# Shaping an antibody against the molybdopterin synthase sulfur carrier subunit

A glutamate on a loop between two helices marks this site on the molybdopterin synthase sulfur carrier subunit, with a glycine and a lysine just after it. The binder is an antibody Fv. All structures and binding outcomes here are computational predictions, and none has been measured.

Target sequence: MIKVLFFAQTRELVGVDSVDVEANFDTVESLRAHLAEQEGKWSLALEAGKLLAAVNQSIVPLETTLQDGDEVAFFPPVTGG

Starting Fv: VH: QVQLTESGPGLVAPSQSLSITCTVSGFSLTNYSVHWVRQPPGKGLEWLVVIKIDGDEYYNSALKSRLSISKDNSKSQVFLKMNSLQTDDTAMYYCARGKLMDYWGQGTTLTVSS VL: DIELTQSPATLSVTPGDSVSLSCRASQSIDTDLHWYQQKSHESPRLLIKYASTLHSGIPSRFSGSGSGTDFTLSINSVETEDFGMYFCQQVDDYPRTFGGGTKLEIK

Backbone model:
């Protein structure tokens, strides 16, 4: 399982703090694209190019590979603390 | 590069069935829905159907009894079928990617004529 | 189904004019509205998503506004490449629906 966390404006737009997903994603980018297809404002919240991601509390490029048990966070670039 | 390409029969007689294929590349059908939209000559856009990544299908209310959609993720193909064609089904048929419909194919023309 | 009414049907302008296109929904759709451009013999092109967010690669002379039932696409200083059809689409509910379109043409 991969735990996905949302912070700041990203959390406000998706309307949840976190989701758990199966570890079926090769990269952070594949996870982002999959989640962005959900109903509501997910495609706006998770738009590539203005989104930062962290894996296990380290900010990483979207091309970063994922492993089972990883924790992924999505947030906007100017997160207030 | 993201690409969608429609292919279909071109000319069909009334009462026959339409089968059109959307072949995609540059993205996975496990991560993006695909929509079908048609446009009669000189007229506006009419949304037809979507197949979502979870397999849910939603149809145009007026055409639901005549439409079906399916996909083959391994072949990167989405299939549109429409039964009982009439002359007013003559249109350009497009497929488009995802909730945003941010990428469209070039379209394929269907003419329904005796 | 949610109906979208676009007005005017045709808008004749000179390059350099600024224009506004209207889209009205039959019920509140919050900001769940996209705008598309279609030039002659081309596929539609996404311009504005979720009422006001400019899509990547679209010139900044395009902007969108509105929420609820009344939406506006604005073009500041129309260029010759902007002539064509403009469609709004609601993404609030299924079935998805398009407006009837506005034709932007040279005066």
């Amino acid at each position: 399982m991969i735990k996905v966390l949302f912070f700041a404006q990203t959390r406000e737009l998706v309307g949840v703090d976190s989701v758990d997903v199966e570890a079926n994603f090769d990269t952070v980018e594949s996870l982002r694209a999959h989640l962005a297809e959900q109903e509501g404002k997910w495609s706006l919240a998770l738009e590539a190019g203005k989104l930062l991601a962290a894996v296990n509390q380290s900010i990483v490029p979207l091309e970063t590979t994922l492993q089972d048990g990883d924790e992924v966070a999505f947030f906007p670039p100017v997160t207030g603390g | 590069q993201v690409q969608l390409t429609e292919s279909g029969p071109g000319l069909v007689a009334p009462s026959q069935s339409l089968s059109i294929t959307c072949t995609v590349s540059g993205f996975s059908l496990t991560n993006y829905s695909v929509h079908w939209v048609r446009q009669p000559p000189g007229k506006g856009l009419e949304w037809l159907v979507v197949i979502k990544i979870d397999g849910d299908e939603y149809y145009n209310s007026a055409l639901k009894s005549r439409l079906s959609i399916s996909k083959d993720n391994s072949k990167s193909q989405v299939f549109l079928k429409m039964n009982s064609l009439q002359t007013d089904d003559t249109a350009m048929y497009y497929c488009a990617r995802g909730k945003l419909m941010d990428y469209w194919g070039q379209g394929t023309t269907l003419t329904v004529s005796s | 189904d949610i109906e979208l009414t676009q007005s005017p049907a045709t808008l004749s302008v000179t390059p350099g004019d600024s224009v506004s296109l209207s889209c009205r929904a039959s019920q509140s759709i919050d900001t769940d509205l996209h705008w598309y451009q279609q030039k002659s013999h081309e596929s539609p092109r996404l311009l504005i998503k979720y009422a006001s967010t400019l899509h990547s690669g679209i010139p900044s002379r395009f902007s969108g506004s509105g929420s609820g039932t009344d939406f506006t696409l604005s073009i500041n200083s129309v260029e010759t490449e902007d002539f064509g059809m403009y469609f709004c689409q609601q993404v609030d509910d299924y079935p998805r629906t398009f407006g009837g379109g506005t034709k932007l043409e040279i005066k």

H: and L: mark the antibody's heavy and light chains, each numbered sequentially, and unprefixed residues belong to the target. Each mutant is made from the template, the best design so far, and compared with it. The starting Fv cannot be placed reliably on the target.

## Heavy-chain loops and CDR-L3

What does H:G98->R do in CDR-H3? The mutant is a poorer predicted binder. It replaces a flexible glycine with a long, positive side chain, but neither version docks convincingly, so contacts cannot explain the difference.

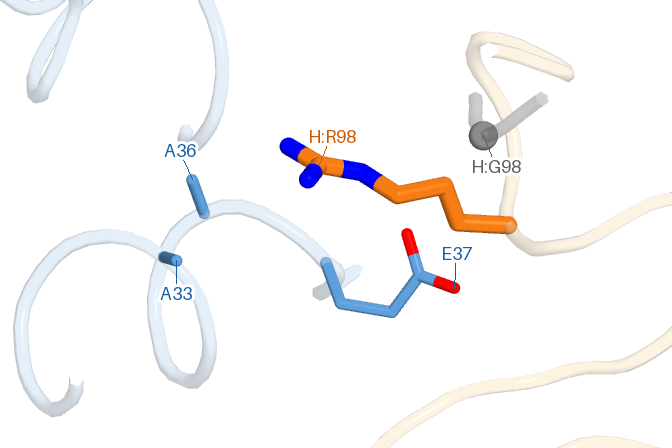
H:G98->R near A33, A36 and E37, with the old side chain in gray, the new one in orange and target residues in blue. The close-ups each come from a single predicted structure, whose polar contacts are dashed; the text counts only contacts that most of the models share.

How does H:N31->S/L:R96->Y fare? It ranks lower. One substitution shortens a polar side chain in CDR-H1, and the other removes a charge from CDR-L3. The binding mode remains uncertain, and neither can be singled out.

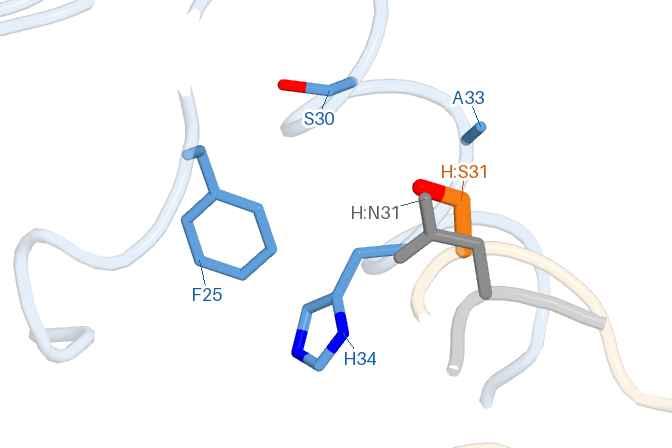
H:N31->S with F25, S30, A33 and H34.

What follows from L:Y94->F in CDR-L3? Predicted affinity increases, and this mutant becomes the template. A credible complex now appears, with the phenylalanine ring lying against E39. Dropping the hydroxyl may help the ring fit along the glutamate's carbon atoms, though there is no reliable earlier pose for comparison.

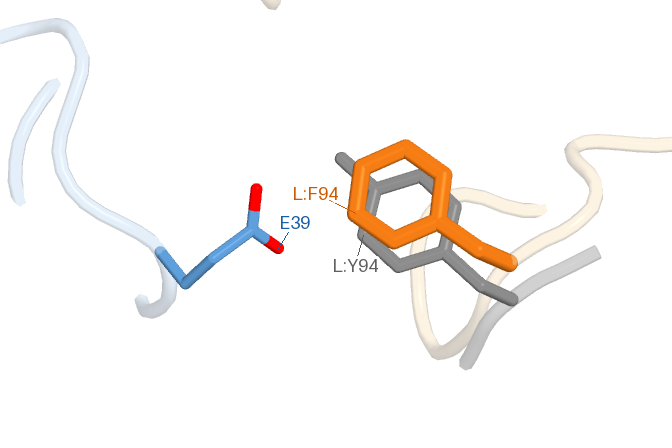
L:Y94->F beside E39.

What is the effect of H:K52->R in CDR-H2? It is predicted to be deleterious. The lysine forms a salt bridge with E39, whereas with arginine the model no longer settles on a pose. Both are positive, so the bulkier, flat tip of arginine may be the problem.

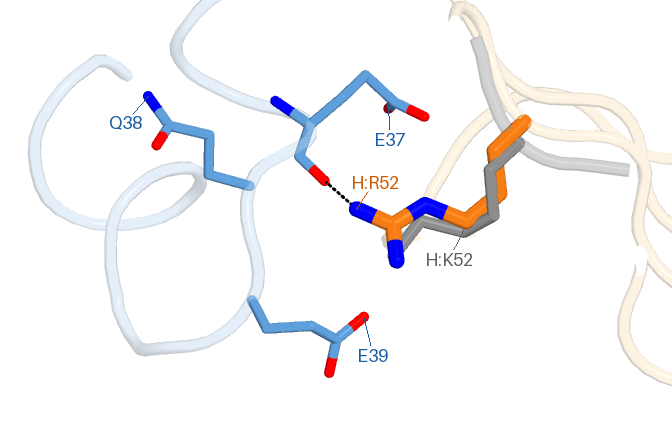
H:K52->R with E37, Q38 and E39.

## The surface from G40 to E47

How does H:L100->E/L:K49->R compare? It is a better predicted binder, and both substitutions are kept. In CDR-H3, leucine only rests against S43, while glutamate also hydrogen-bonds to it. At framework position L:49, arginine preserves the lysine's packing and salt bridge with E47. The added hydrogen bond is a plausible benefit, but the pair's effects are not separated.

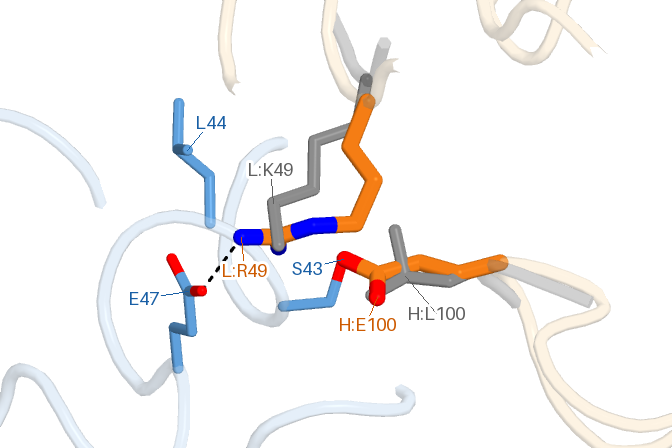
H:L100->E/L:K49->R with S43, L44 and E47.

What happens when H:Y32->F/L:Y50->F removes two hydroxyls? Predicted affinity decreases. In CDR-H1, H:F32 keeps the contact with A33 and adds E37. In CDR-L2, L:F50 still lies against K41 and L44 but loses the tyrosine's packing and hydrogen bond with S43. Meanwhile, H:K99 trades a hydrogen bond to the Q38 backbone for a salt bridge with E39. Losing S43 may be the cost, although this mutant cannot isolate it.

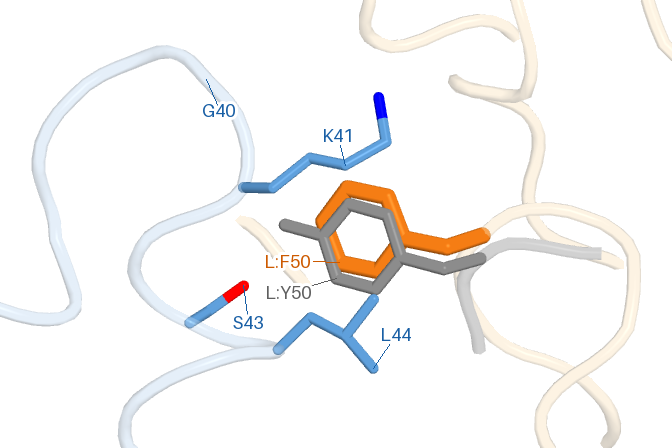
L:Y50->F among G40, K41, S43 and L44.

Where does L:D32->M/L:V91->P rank? It ranks higher and becomes the template. In CDR-L1, the aspartate's salt bridge with K41 gives way to methionine packing against G40 and K41. In CDR-L3, proline only grazes E39, as valine does. H:K99 also gains contact with E39 and loses its bond to the Q38 backbone. A lysine has a long hydrocarbon stem, so covering it may be as useful as pairing with its charge, though the proline could also contribute.

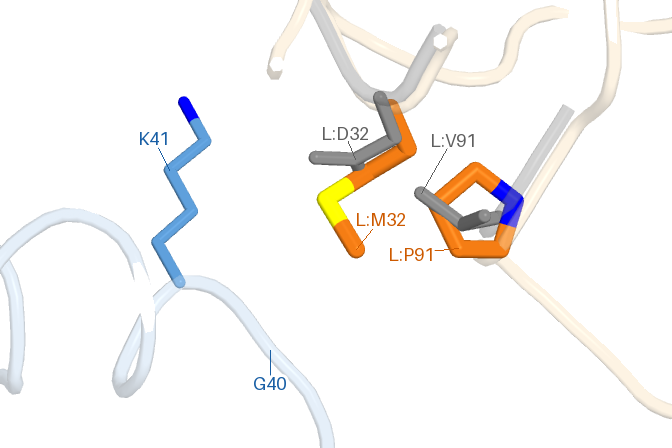
L:D32->M/L:V91->P, shown with G40 and K41.

## Around E37, E39 and K41

What comes of H:G98->L/L:T31->S? The mutant is a much poorer predicted binder. Leucine, like glycine, hardly reaches E37, and the CDR-L1 serine fails to keep the threonine's hydrogen bond to K41. H:K99 regains its bond to the Q38 backbone, but three backbone hydrogen bonds vanish: H:T30 to H34, and both H:S33 and H:K99 to E37. Added bulk at H:98 might displace the heavy-chain loops, but either substitution could be responsible.

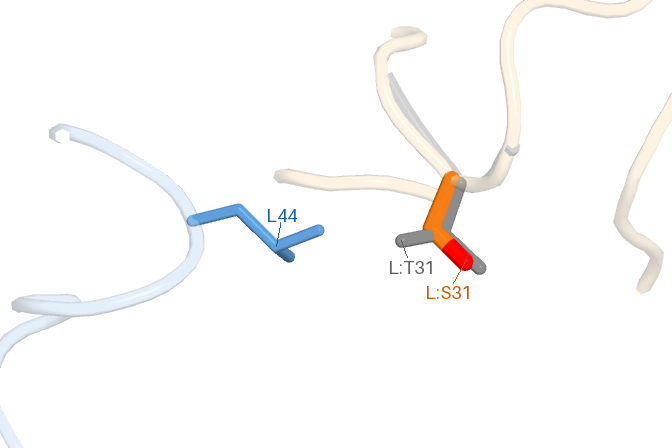
L:T31->S near L44, with the old binder superimposed on the new pose.

What does L:R96->H do in CDR-L3? It is predicted to be deleterious. Arginine forms a salt bridge with E39, while the shorter, mostly neutral histidine makes no lasting target contact. H:K99 picks up a salt bridge to E39 and loses its hydrogen bond to the G40 backbone, an exchange that apparently does not compensate.

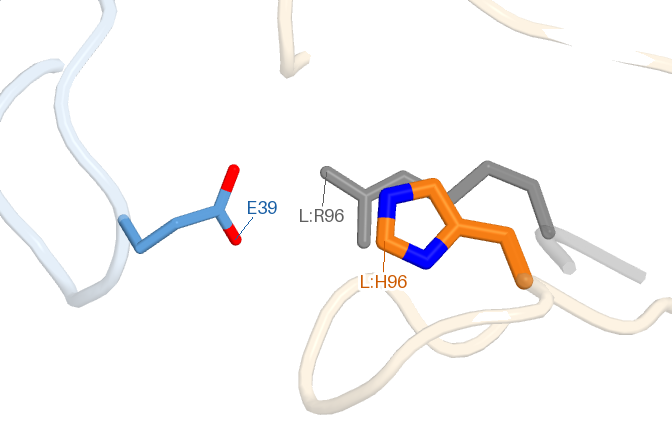
L:R96->H and E39.

And the same swap to histidine in CDR-H3, H:K99->H? Predicted affinity increases, and the substitution is carried forward. Lysine touches Q38 and E39 and hydrogen-bonds to the G40 backbone. Histidine gives up all of this, retaining only the bond from its own backbone to E37. The contacts do not account for the gain.

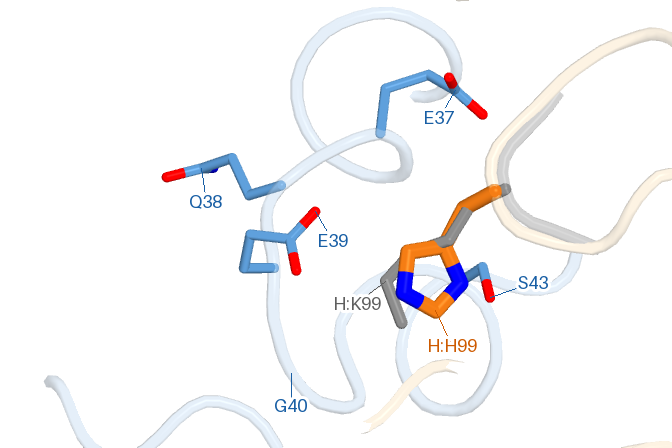
H:K99->H with E37, Q38, E39, G40 and S43.

## The light-chain framework and CDR-H1

What does the charge reversal L:R49->E do? Predicted affinity decreases sharply. Arginine lies against E47 and forms a salt bridge with it, despite the nearby positive K50. Glutamate instead brings a negative charge close to E47, which probably repels it. Elsewhere, H:H99 takes over S43 from H:E100, H:Y32 leaves E37, and H:K52 gains a bond to the E37 backbone.

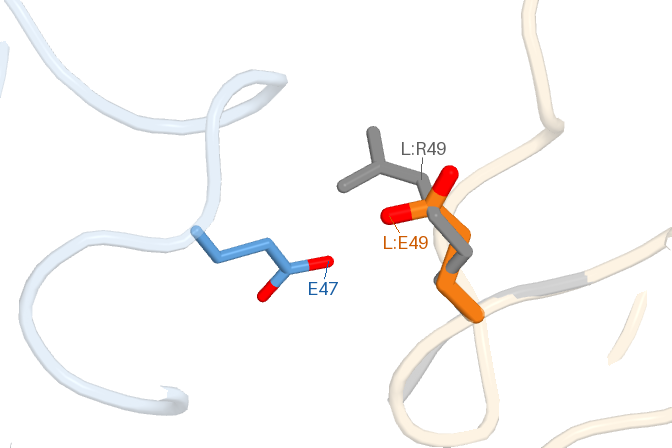
L:R49->E beside E47, with the old binder overlaid on the new pose.

How much does H:S33->A matter in CDR-H1? It is predicted to be about neutral, so the template keeps serine. Serine bonds to E37 through both its backbone and its hydroxyl, and alanine retains only the backbone bond. The hydroxyl therefore seems to add little.

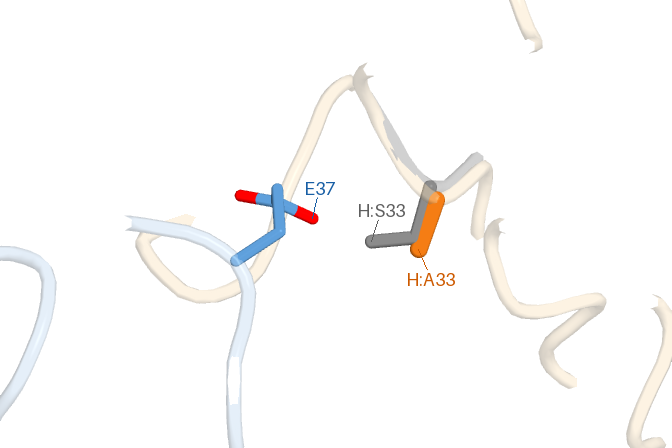
H:S33->A next to E37.

How does H:G98->H/L:R49->N perform? It ranks lower. Unlike glycine, histidine presses against A36 and E37 and hydrogen-bonds to E37. Asparagine, however, gives up the E47 salt bridge and merely brushes L44. H:N31 gains contact with A33 and H:K52 with the E37 backbone, while H:Y32 and the H:H99 backbone lose their hold on E37.

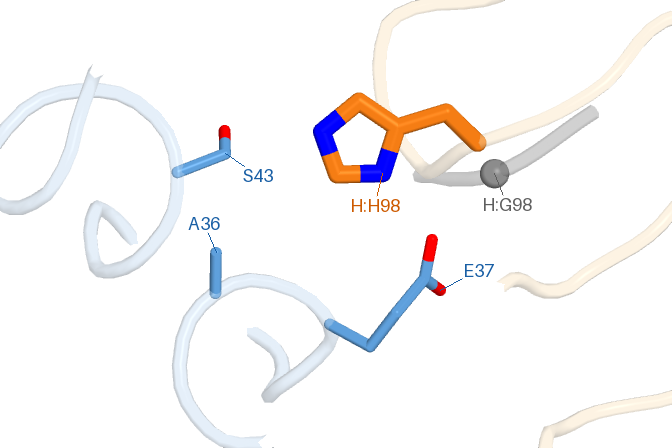
H:G98->H with A36, E37 and S43.

What about L:R49->N alone? It ranks far lower. Asparagine makes only glancing contact with E47, and the binder shifts. H:E100 loses S43 to H:H99, H:Y32 leaves E37, H:K52 reaches the E37 backbone, and L:Y50 meets E47. A neutral side chain thus seems insufficient here, and L:49 appears to need a long, positive one. The milder loss in the double mutant suggests that H:H98 partly compensates in that setting.

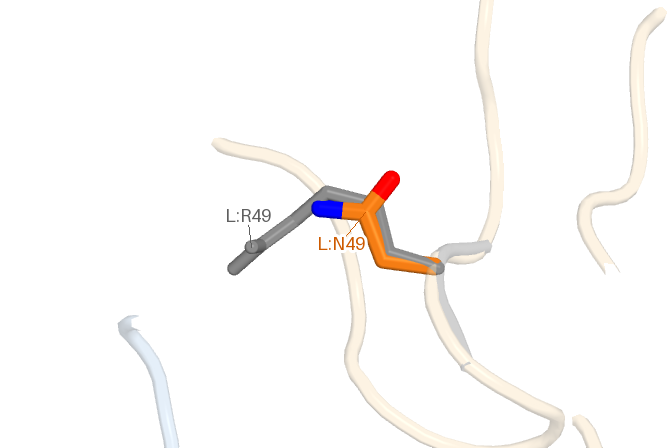
L:R49->N, with the old binder superimposed on the new pose and no target residue near enough to draw.

## CDR-L2 and CDR-H3

What is the result of L:Y50->Q? It is a far poorer predicted binder. Tyrosine lies against K41 and L44 and hydrogen-bonds to S43 and the G40 backbone, whereas glutamine touches only E47. H:E100 loses its bond to S43 and ends up near the like-charged E47. CDR-H1 loses packing on H34 and E37, although H:K52 and H:H99 gain contacts. Taken with the phenylalanine mutant, this suggests that both ring and hydroxyl are useful.

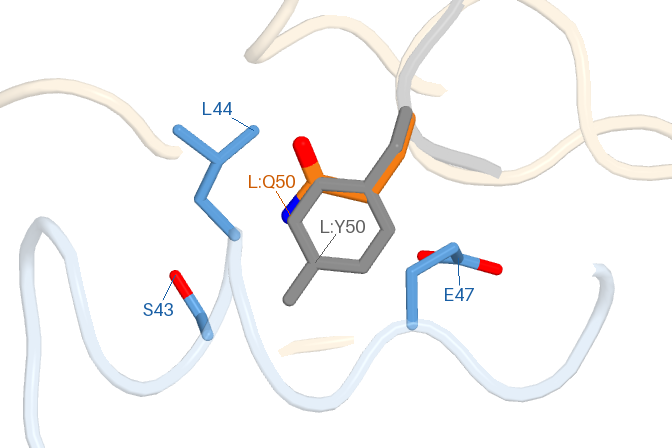
L:Y50->Q with S43, L44 and E47, the old binder overlaid on the new pose.

What happens with H:H99->Y/L:Y50->Q? The pair is predicted to be strongly deleterious. The template's bond from the H:H99 backbone to E37 and its L:Y50 contacts give way to a complex too uncertain to interpret. L:Y50->Q is already costly alone, and the larger ring at H:99 does not rescue it.

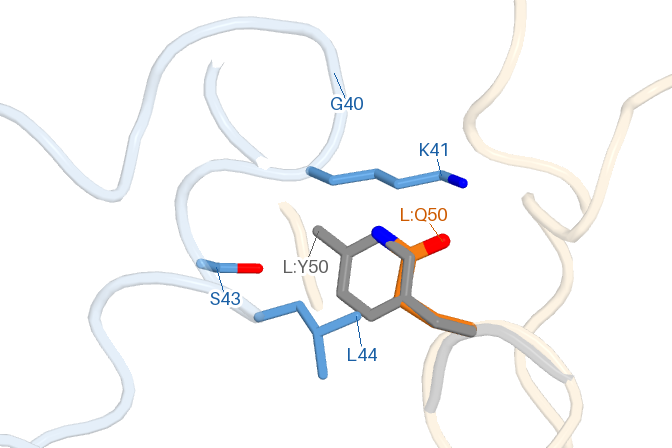
L:Y50->Q with G40, K41, S43 and L44, the mutant laid onto the template's pose.

## The resulting interface

The best design is the H:K99->H mutant, which also carries H:L100->E/L:D32->M/L:K49->R/L:V91->P/L:Y94->F. It is a far better predicted binder than the starting Fv, and its interface is modelled with confidence.

Final Fv: VH: QVQLTESGPGLVAPSQSLSITCTVSGFSLTNYSVHWVRQPPGKGLEWLVVIKIDGDEYYNSALKSRLSISKDNSKSQVFLKMNSLQTDDTAMYYCARGHEMDYWGQGTTLTVSS VL: DIELTQSPATLSVTPGDSVSLSCRASQSIDTMLHWYQQKSHESPRLLIRYASTLHSGIPSRFSGSGSGTDFTLSINSVETEDFGMYFCQQPDDFPRTFGGGTKLEIK

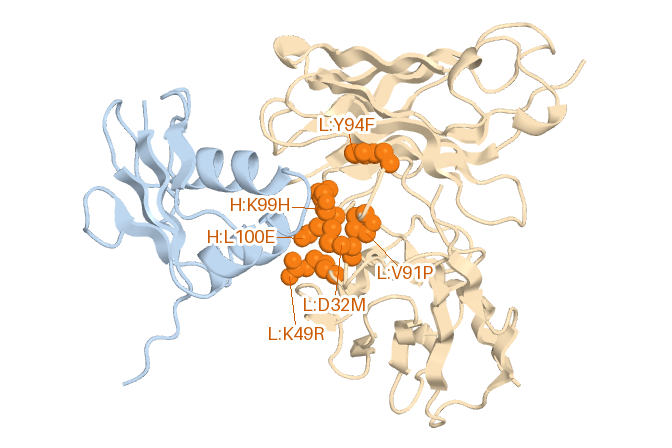
The whole final complex, with the target in pale blue, the binder in pale orange and side chains that differ from the start as orange spheres.

## What this target wants

The predictions favor positive side chains facing the target's glutamates: H:K52 and L:R96 at E39, with L:F94 packed alongside, and L:R49 at E47. They favor tyrosine at L:50, which spans G40, K41, S43 and L44. K41 is also met by polar L:D30 and L:T31 and by nonpolar L:M32, while H:E100 hydrogen-bonds to S43. Support for L:M32, L:P91 and H:E100 comes only from paired substitutions.

On the helix carrying H34 and E37, backbone hydrogen bonds from H:T30, H:S33 and H:H99 hold the modelled heavy chain, aided by packing from H:N31, H:Y32 and H:I53. Serine or alanine suits H:33, and histidine is preferred to lysine at H:99.

The predictions argue against glutamate or asparagine at L:49, glutamine at L:50, histidine at L:96 and arginine at H:52. Glycine remains the safest choice at H:98, where every mutant with a larger residue ranks below its template, though only arginine is tested alone.